Nanobody design against the BRCT domain of Streptococcus pneumoniae DNA ligase

The target was the BRCT domain of DNA ligase from Streptococcus pneumoniae. The site was mostly loop, taking in the N-terminal stretch along with the edge of a sheet and the C-terminal helix. Nothing was tested at the bench: all structures and effects on binding here are model predictions.

Target sequence: VADAALSGLTVVLTGKLERLKRSEAKSKLESLGAKVTGSISKKTDLVVVGADAGSKLQKAQELGIQVRDEAWLESL

Starting nanobody: EVQLVESGGGLVEAGGSLRLSCVASGLTVSTANMAWFRQVPGQEREFVSHISARLRLTYYADSVKGRFTISRDNAKNAMYLQMNELKPDDTAVYYCAATRRDDYIGRRESLFSFWGQGTQVTVSS

Folding the sequences together gives this model.
Amino acid sequence: VADAALSGLTVVLTGKLERLKRSEAKSKLESLGAKVTGSISKKTDLVVVGADAGSKLQKAQELGIQVRDEAWLESL
Amino acid sequence: EVQLVESGGGLVEAGGSLRLSCVASGLTVSTANMAWFRQVPGQEREFVSHISARLRLTYYADSVKGRFTISRDNAKNAMYLQMNELKPDDTAVYYCAATRRDDYIGRRESLFSFWGQGTQVTVSS
């Protein structure tokens, strides 16, 4: 079994994606070992943001959660 | 041969700060996945923090988020752990760990191939 790049991470996917369907983005994150959840909390390790993510981006910054975009996800 | 040497531990009062250093040889810190773990005698080794250069990701155990910061210095081939707002519960031997896998990020100690000998941190109340 190959080790996965995001194994052990809780990830929130938010905003509107430009290139991937949301279901495709979720499946890619899960295939890399991530647990994808619907809301940002203190347990969240990473937020992947699309367009119009404003208030959720602010919440990630307030909680000190690292943020990446769709291009980052596609580069994996 | 890979060697990881920790330093910077010591005795500090609660609320204080320490910076731990891990100097590597035989391994390039800028391209490696590196982590800090800690251990209290009689307990299992506990994950503290992880940094991945290629993935540009860091993460922290819930117990240290907002207080600890992991970083690296490529020129010195070193990794650091800045520990602020220290609590007695942070008392432990701190270990530097590394793996050559540059696409990996995770929390399990079994995923790291190289380990230092540890540095003691003691936080008094």

Residues are numbered sequentially along each chain, not by an antibody scheme. Initially, the binder's CDR2 (Leu55 to Tyr59) lay against target Ala5, Leu9, Leu46, Gln66, Arg68 and Trp72. Framework Lys65 formed a salt bridge with target Asp45, and CDR3 Tyr104 rested on target Asp3 and Ala4. Each variant was built on and compared with the reference, the best design up to that point.

The first edit was Thr58→His in CDR2, where threonine made only a backbone hydrogen bond to target Gln66. The variant outperformed the starting design in silico and became the reference. Histidine kept that bond while also packing on Gln66 and hydrogen bonding to it through the side chain, and binder Lys65 gained a bond to the backbone of target Lys43. A flat, polar ring probably suited the glutamine amide.

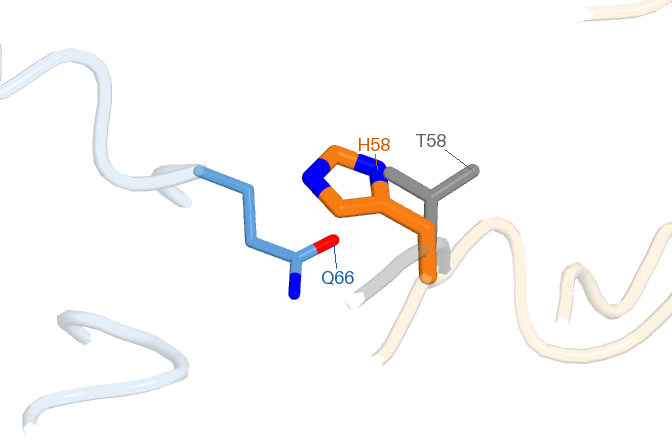
Thr58→His beside target Gln66, with the old side chain in gray, the new one in orange and target residues in blue. Throughout, dashed lines are the polar contacts of just the one model drawn; a bond that most other predictions lack is treated as absent in the text.

Next door, Tyr59→Val replaced a ring that packed on target Gly8, Leu9 and Asp45 and hydrogen bonded to the Gly8 backbone. In silico this outperformed the reference, and it was kept. Valine gave up Gly8 but still touched Leu9 and Asp45, while binder Arg107 gained a salt bridge with Asp45 and Lys65 bonded to the backbone of target Lys42. The smaller side chain may have made room for the arginine.

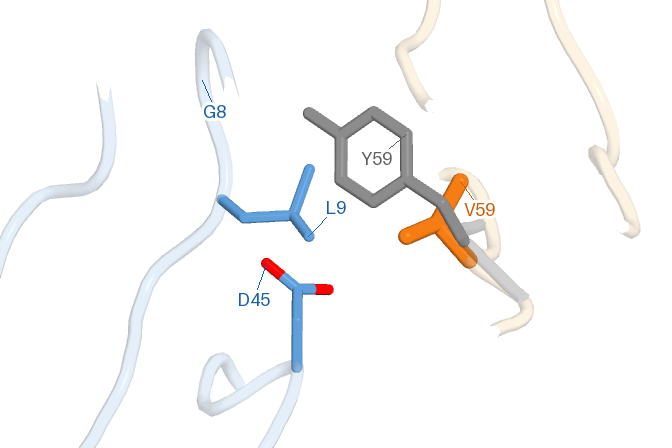
Tyr59→Val with target Gly8, Leu9 and Asp45.

Leu57→Met changed the CDR2 residue nestled among target Leu46, Gln66, Arg68 and Trp72. It underperformed in silico and was dropped. Methionine touched only Gln66 and Trp72, and binder His58 lost its side-chain bond to Gln66. Leucine's forked end probably filled this largely hydrophobic patch better.

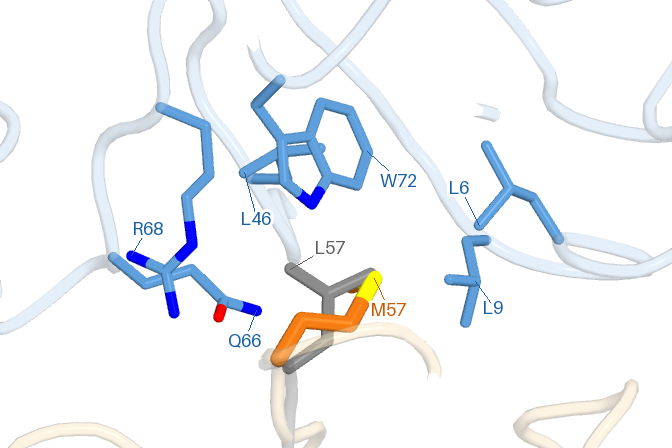
Leu57→Met with target Leu6, Leu9, Leu46, Gln66, Arg68 and Trp72.

Leu55→Ile altered a CDR2 residue whose steady contact was a backbone hydrogen bond to target Trp72. The reference stayed, as the variant underperformed in silico. Isoleucine retained the bond and added packing on target Ala5 and Leu76, but binder Tyr104 came away from target Ala4, and Ile105 from target Leu9. The local gain may have come at the expense of how CDR3 sat.

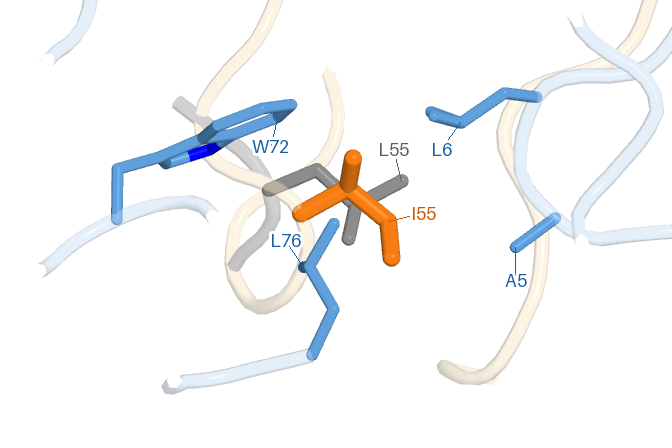
Leu55→Ile with target Ala5, Leu6, Trp72 and Leu76.

Leu57→Ile/Asp103→Val/Gly106→His combined an edit at the Leu46 and Trp72 patch of the target with two in CDR3, where Asp103 grazed target Ala5 and Gly106 grazed target Ser7. The set underperformed in silico and was discarded. Neither new CDR3 residue held a contact, and binder His58 lost its side-chain interactions with target Gln66. Like methionine, Ile57 missed Leu46, although the blame could not be assigned to one edit.

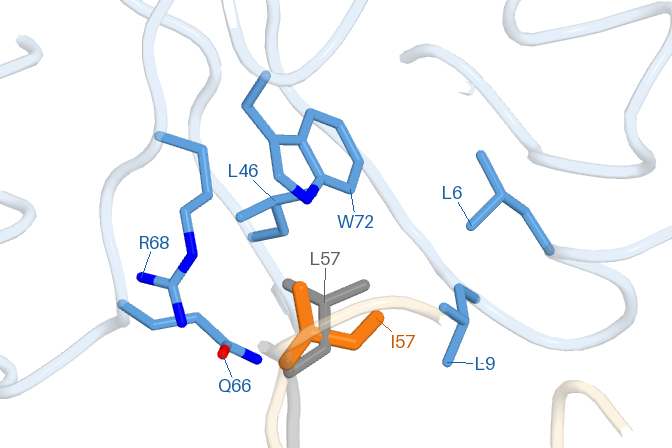
Leu57→Ile with target Leu6, Leu9, Leu46, Gln66, Arg68 and Trp72.

Leu55→Met/Ile105→Arg/Leu111→Val also spanned both loops. Leu55 bonded to target Trp72, Ile105 made a backbone-to-backbone hydrogen bond with target Ala5 and packed on Leu9, and Leu111 brushed target Asp3. This variant underperformed by a wide margin in silico and was set aside. Met55 added packing on target Ala5, Leu6 and Leu76, Val111 made no steady contact, and Arg105 merely rested on Ala5. Losing the backbone pairing and putting a charge near hydrophobic residues were plausible causes, though neither was isolated.

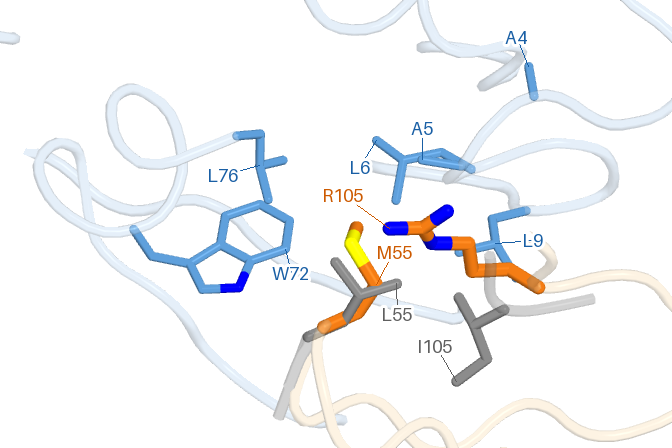
Leu55→Met/Ile105→Arg with target Ala4, Ala5, Leu6, Leu9, Trp72 and Leu76.

Ile105→Pro changed only the residue that paired with target Ala5 and packed on Leu9. In silico it underperformed heavily, so isoleucine remained. Proline had no steady target contact, and binder His58 again lost its side-chain hold on target Gln66. Proline lacks an amide hydrogen and restricts the main chain, either of which could have broken the pairing.

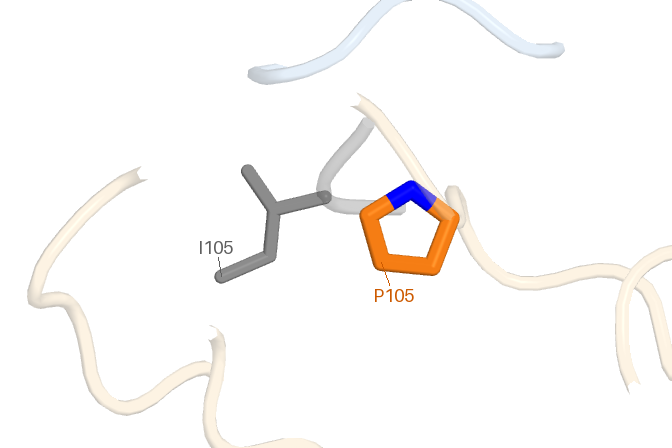
Ile105→Pro, with the old binder laid onto the new pose and no target residue close enough to draw.

Tyr104→Ser removed a CDR3 ring that lay across target Asp3, Ala4 and Ala5. The variant outperformed the reference in silico and took its place. Serine hydrogen bonded to the Ala4 backbone, although binder Leu57 lost touch with target Gln66 and Arg68. With such short side chains on this stretch of the target, its backbone was probably accessible enough to favor a small hydroxyl over a bulky ring.

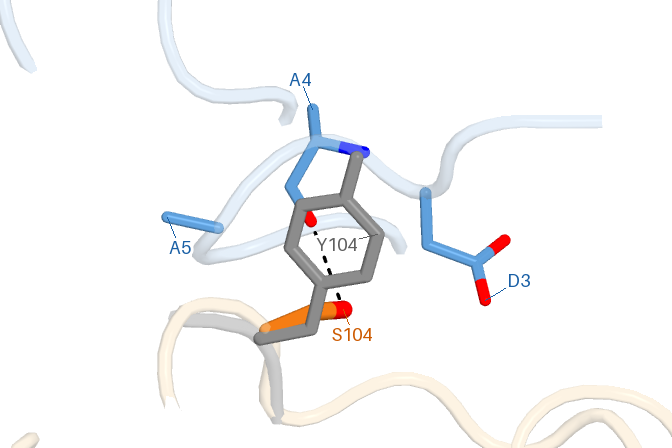
Tyr104→Ser with target Asp3, Ala4 and Ala5.

Arg108→Tyr replaced the CDR3 arginine that formed a salt bridge with target Asp3. It was not retained, having underperformed in silico. Tyrosine packed on target Ala2 instead, and contact with so small a residue probably could not repay the lost charge pair.

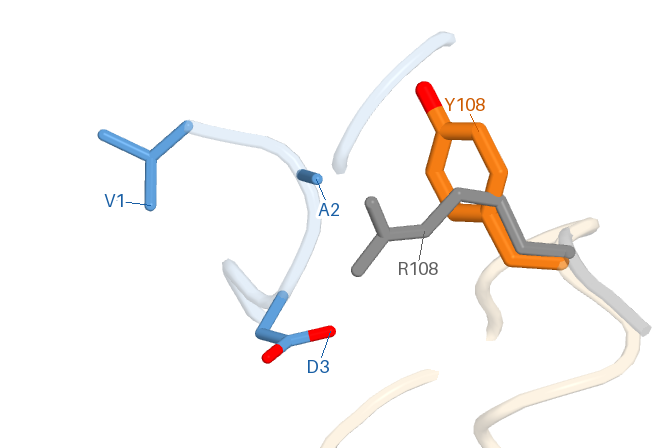
Arg108→Tyr with target Val1, Ala2 and Asp3.

Leu55→Val returned to the residue whose backbone bonded to target Trp72. The result was a large underperformance in silico, and leucine stayed. Valine kept the bond and touched target Leu76, but binder Ile105 lost its pairing with target Ala5 and His58 stopped packing on target Gln66. Every variant at position 55 reached Leu76 while losing CDR3 contacts, suggesting that leucine helped both loops sit on the target together.

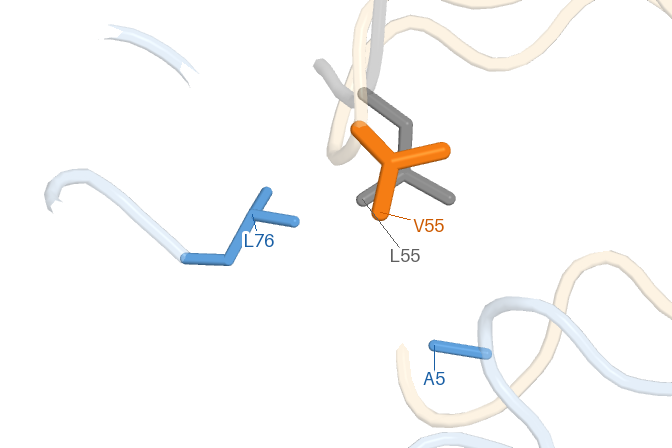
Leu55→Val with target Ala5 and Leu76.

Asp103→Tyr put an aromatic ring at a CDR3 position that only skimmed target Ala5. It performed on a par with the reference in silico and was not carried forward. Tyrosine made just glancing contact with target Asp3, Ala4 and Ala5, as would be expected of a position at the rim.

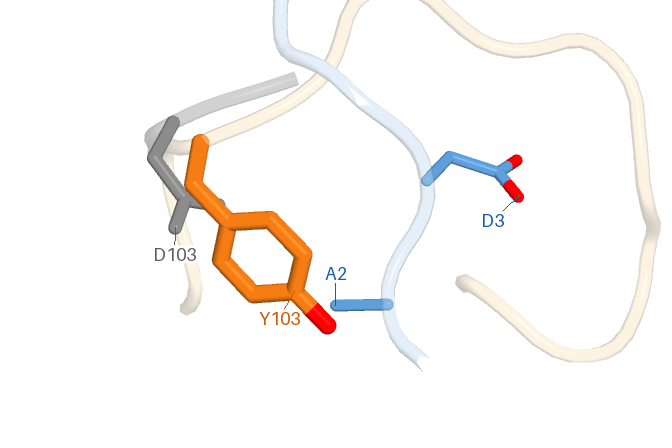
Asp103→Tyr with target Ala2 and Asp3.

His58→Ser/Val59→Trp/Ile105→Thr changed the binder's partner for target Gln66 and both residues that packed on target Leu9, including the one paired with Ala5. The combination greatly underperformed in silico and was abandoned. Ser58 kept only the backbone bond to Gln66. Trp59 packed on Leu9 and bonded to the backbone of target Ser7, while Thr105 touched Ala5 and bonded to its backbone without the original main-chain pairing. Binder Ser104 lost target Ala4, and Arg107 lost target Asp45. The latter fit the idea that bulk at position 59 crowds the arginine, but any of the edits could have contributed.

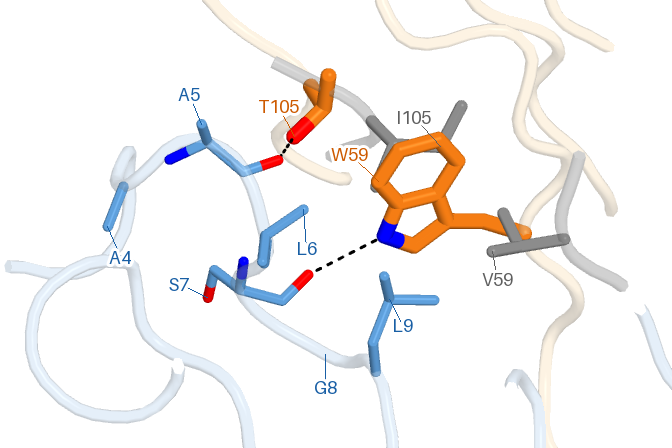
Val59→Trp/Ile105→Thr with target Ala4, Ala5, Leu6, Ser7, Gly8 and Leu9.

Gly106→Arg added a long side chain where CDR3 had lightly touched target Asp3. In silico the variant underperformed severely, leaving the reference unchanged. The arginine found no steady partner, and its neighbors shifted: Ser104 lost its bond to target Ala4, and Arg107 traded the salt bridge with target Asp45 for a bond to the Ser7 backbone. Since the earlier variant with histidine here also fell behind, glycine may have allowed a loop shape that larger residues could not.

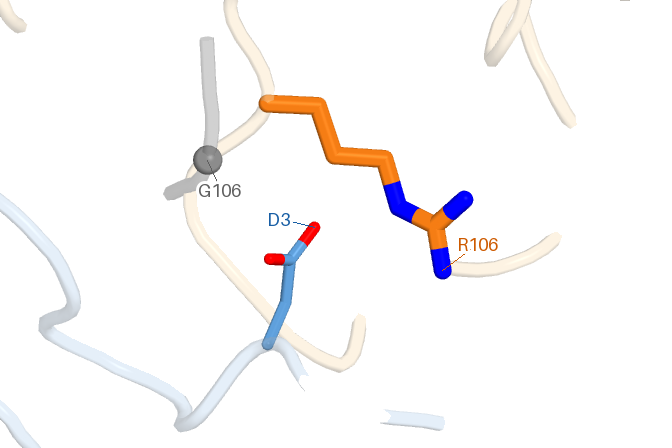
Gly106→Arg with target Asp3.

Asn33→Ser/Arg100→Val/Asp103→Thr involved CDR1 Asn33 and CDR3 Arg100, neither in steady contact with the target, and Asp103, which grazed target Ala5. Together they outperformed the reference in silico, and all were adopted. Ser33 and Val100 remained off the interface, and Thr103 only brushed target Asp3 and Ala5. Binder Leu55 and Ser104 gained packing on Ala5, while Val59 left target Leu9. These small shifts did not clearly explain the gain or single out an edit.

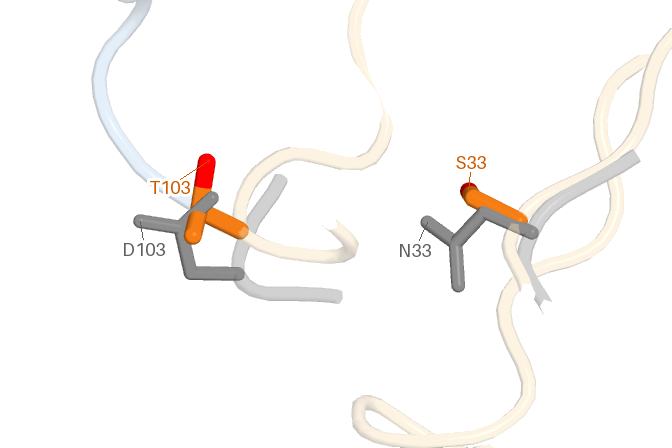
Asn33→Ser/Asp103→Thr, with no target residue close enough to draw.

Arg56→Leu changed a CDR2 residue that made a backbone hydrogen bond to target Arg68 while placing its own positive charge near that arginine. The variant underperformed in silico and was not kept. The bond survived and the like-charge pairing disappeared, so the contacts did not account for the result.

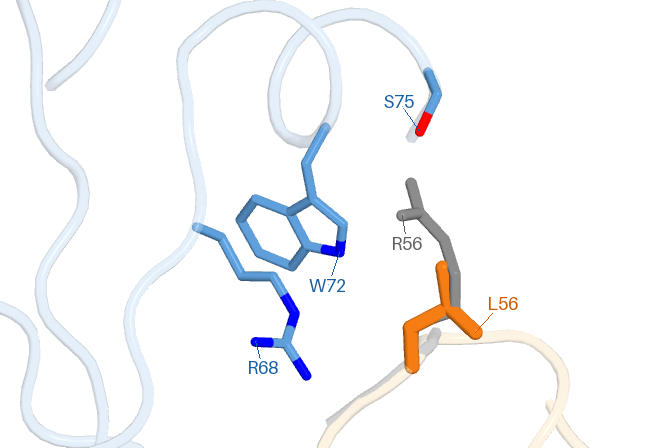
Arg56→Leu with target Arg68, Trp72 and Ser75.

Arg107→His replaced the CDR3 partner in the salt bridge with target Asp45. It underperformed sharply in silico, and arginine was retained. Histidine made no steady contact, and binder Ser104 lost its bond to target Ala4, despite some added packing elsewhere. Shorter and mostly uncharged, histidine probably could not anchor the loop to the aspartate.

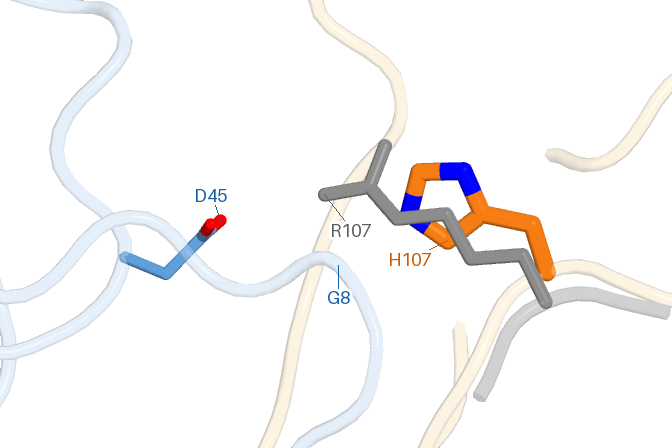
Arg107→His with target Gly8 and Asp45.

The best design overall carried Asn33→Ser/Thr58→His/Tyr59→Val/Arg100→Val/Asp103→Thr/Tyr104→Ser. It far outperformed the starting nanobody in silico, and its interface was predicted with confidence.

Final nanobody: EVQLVESGGGLVEAGGSLRLSCVASGLTVSTASMAWFRQVPGQEREFVSHISARLRLHVYADSVKGRFTISRDNAKNAMYLQMNELKPDDTAVYYCAATVRDTSIGRRESLFSFWGQGTQVTVSS

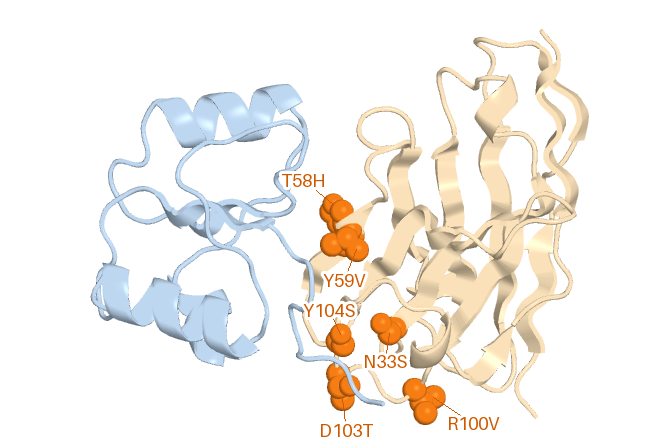
The whole final complex, with the target in pale blue, the binder in pale orange and side chains that differ from the start as orange spheres.

For this target, the predictions favored a CDR2 with backbone hydrogen bonds to target Gln66, Arg68 and Trp72. Its preferred side chains were leucine at 55 against target Ala5, arginine at 56, leucine at 57 against target Leu46 and Trp72, histidine at 58 against Gln66, and a compact valine at 59 beside target Asp45. In CDR3 they favored a small hydroxyl at 104 for the target Ala4 backbone, isoleucine at 105 pairing with Ala5 and packing on target Leu6, glycine at 106, and arginines at 107 and 108 for target Asp45 and Asp3. The framework contributed salt bridges from Lys65 to target Asp45 and from Asp62 to target Lys43, while position 103 appeared tolerant.

The predictions disfavored replacing either leucine with a similar hydrophobic residue, removing the arginines at 56, 107 or 108, and placing proline at 105 or bulk at 59, 104 or 106. Extra local packing tended not to help when it came with the loss of the hydrogen bonds and salt bridges holding CDR3 in place.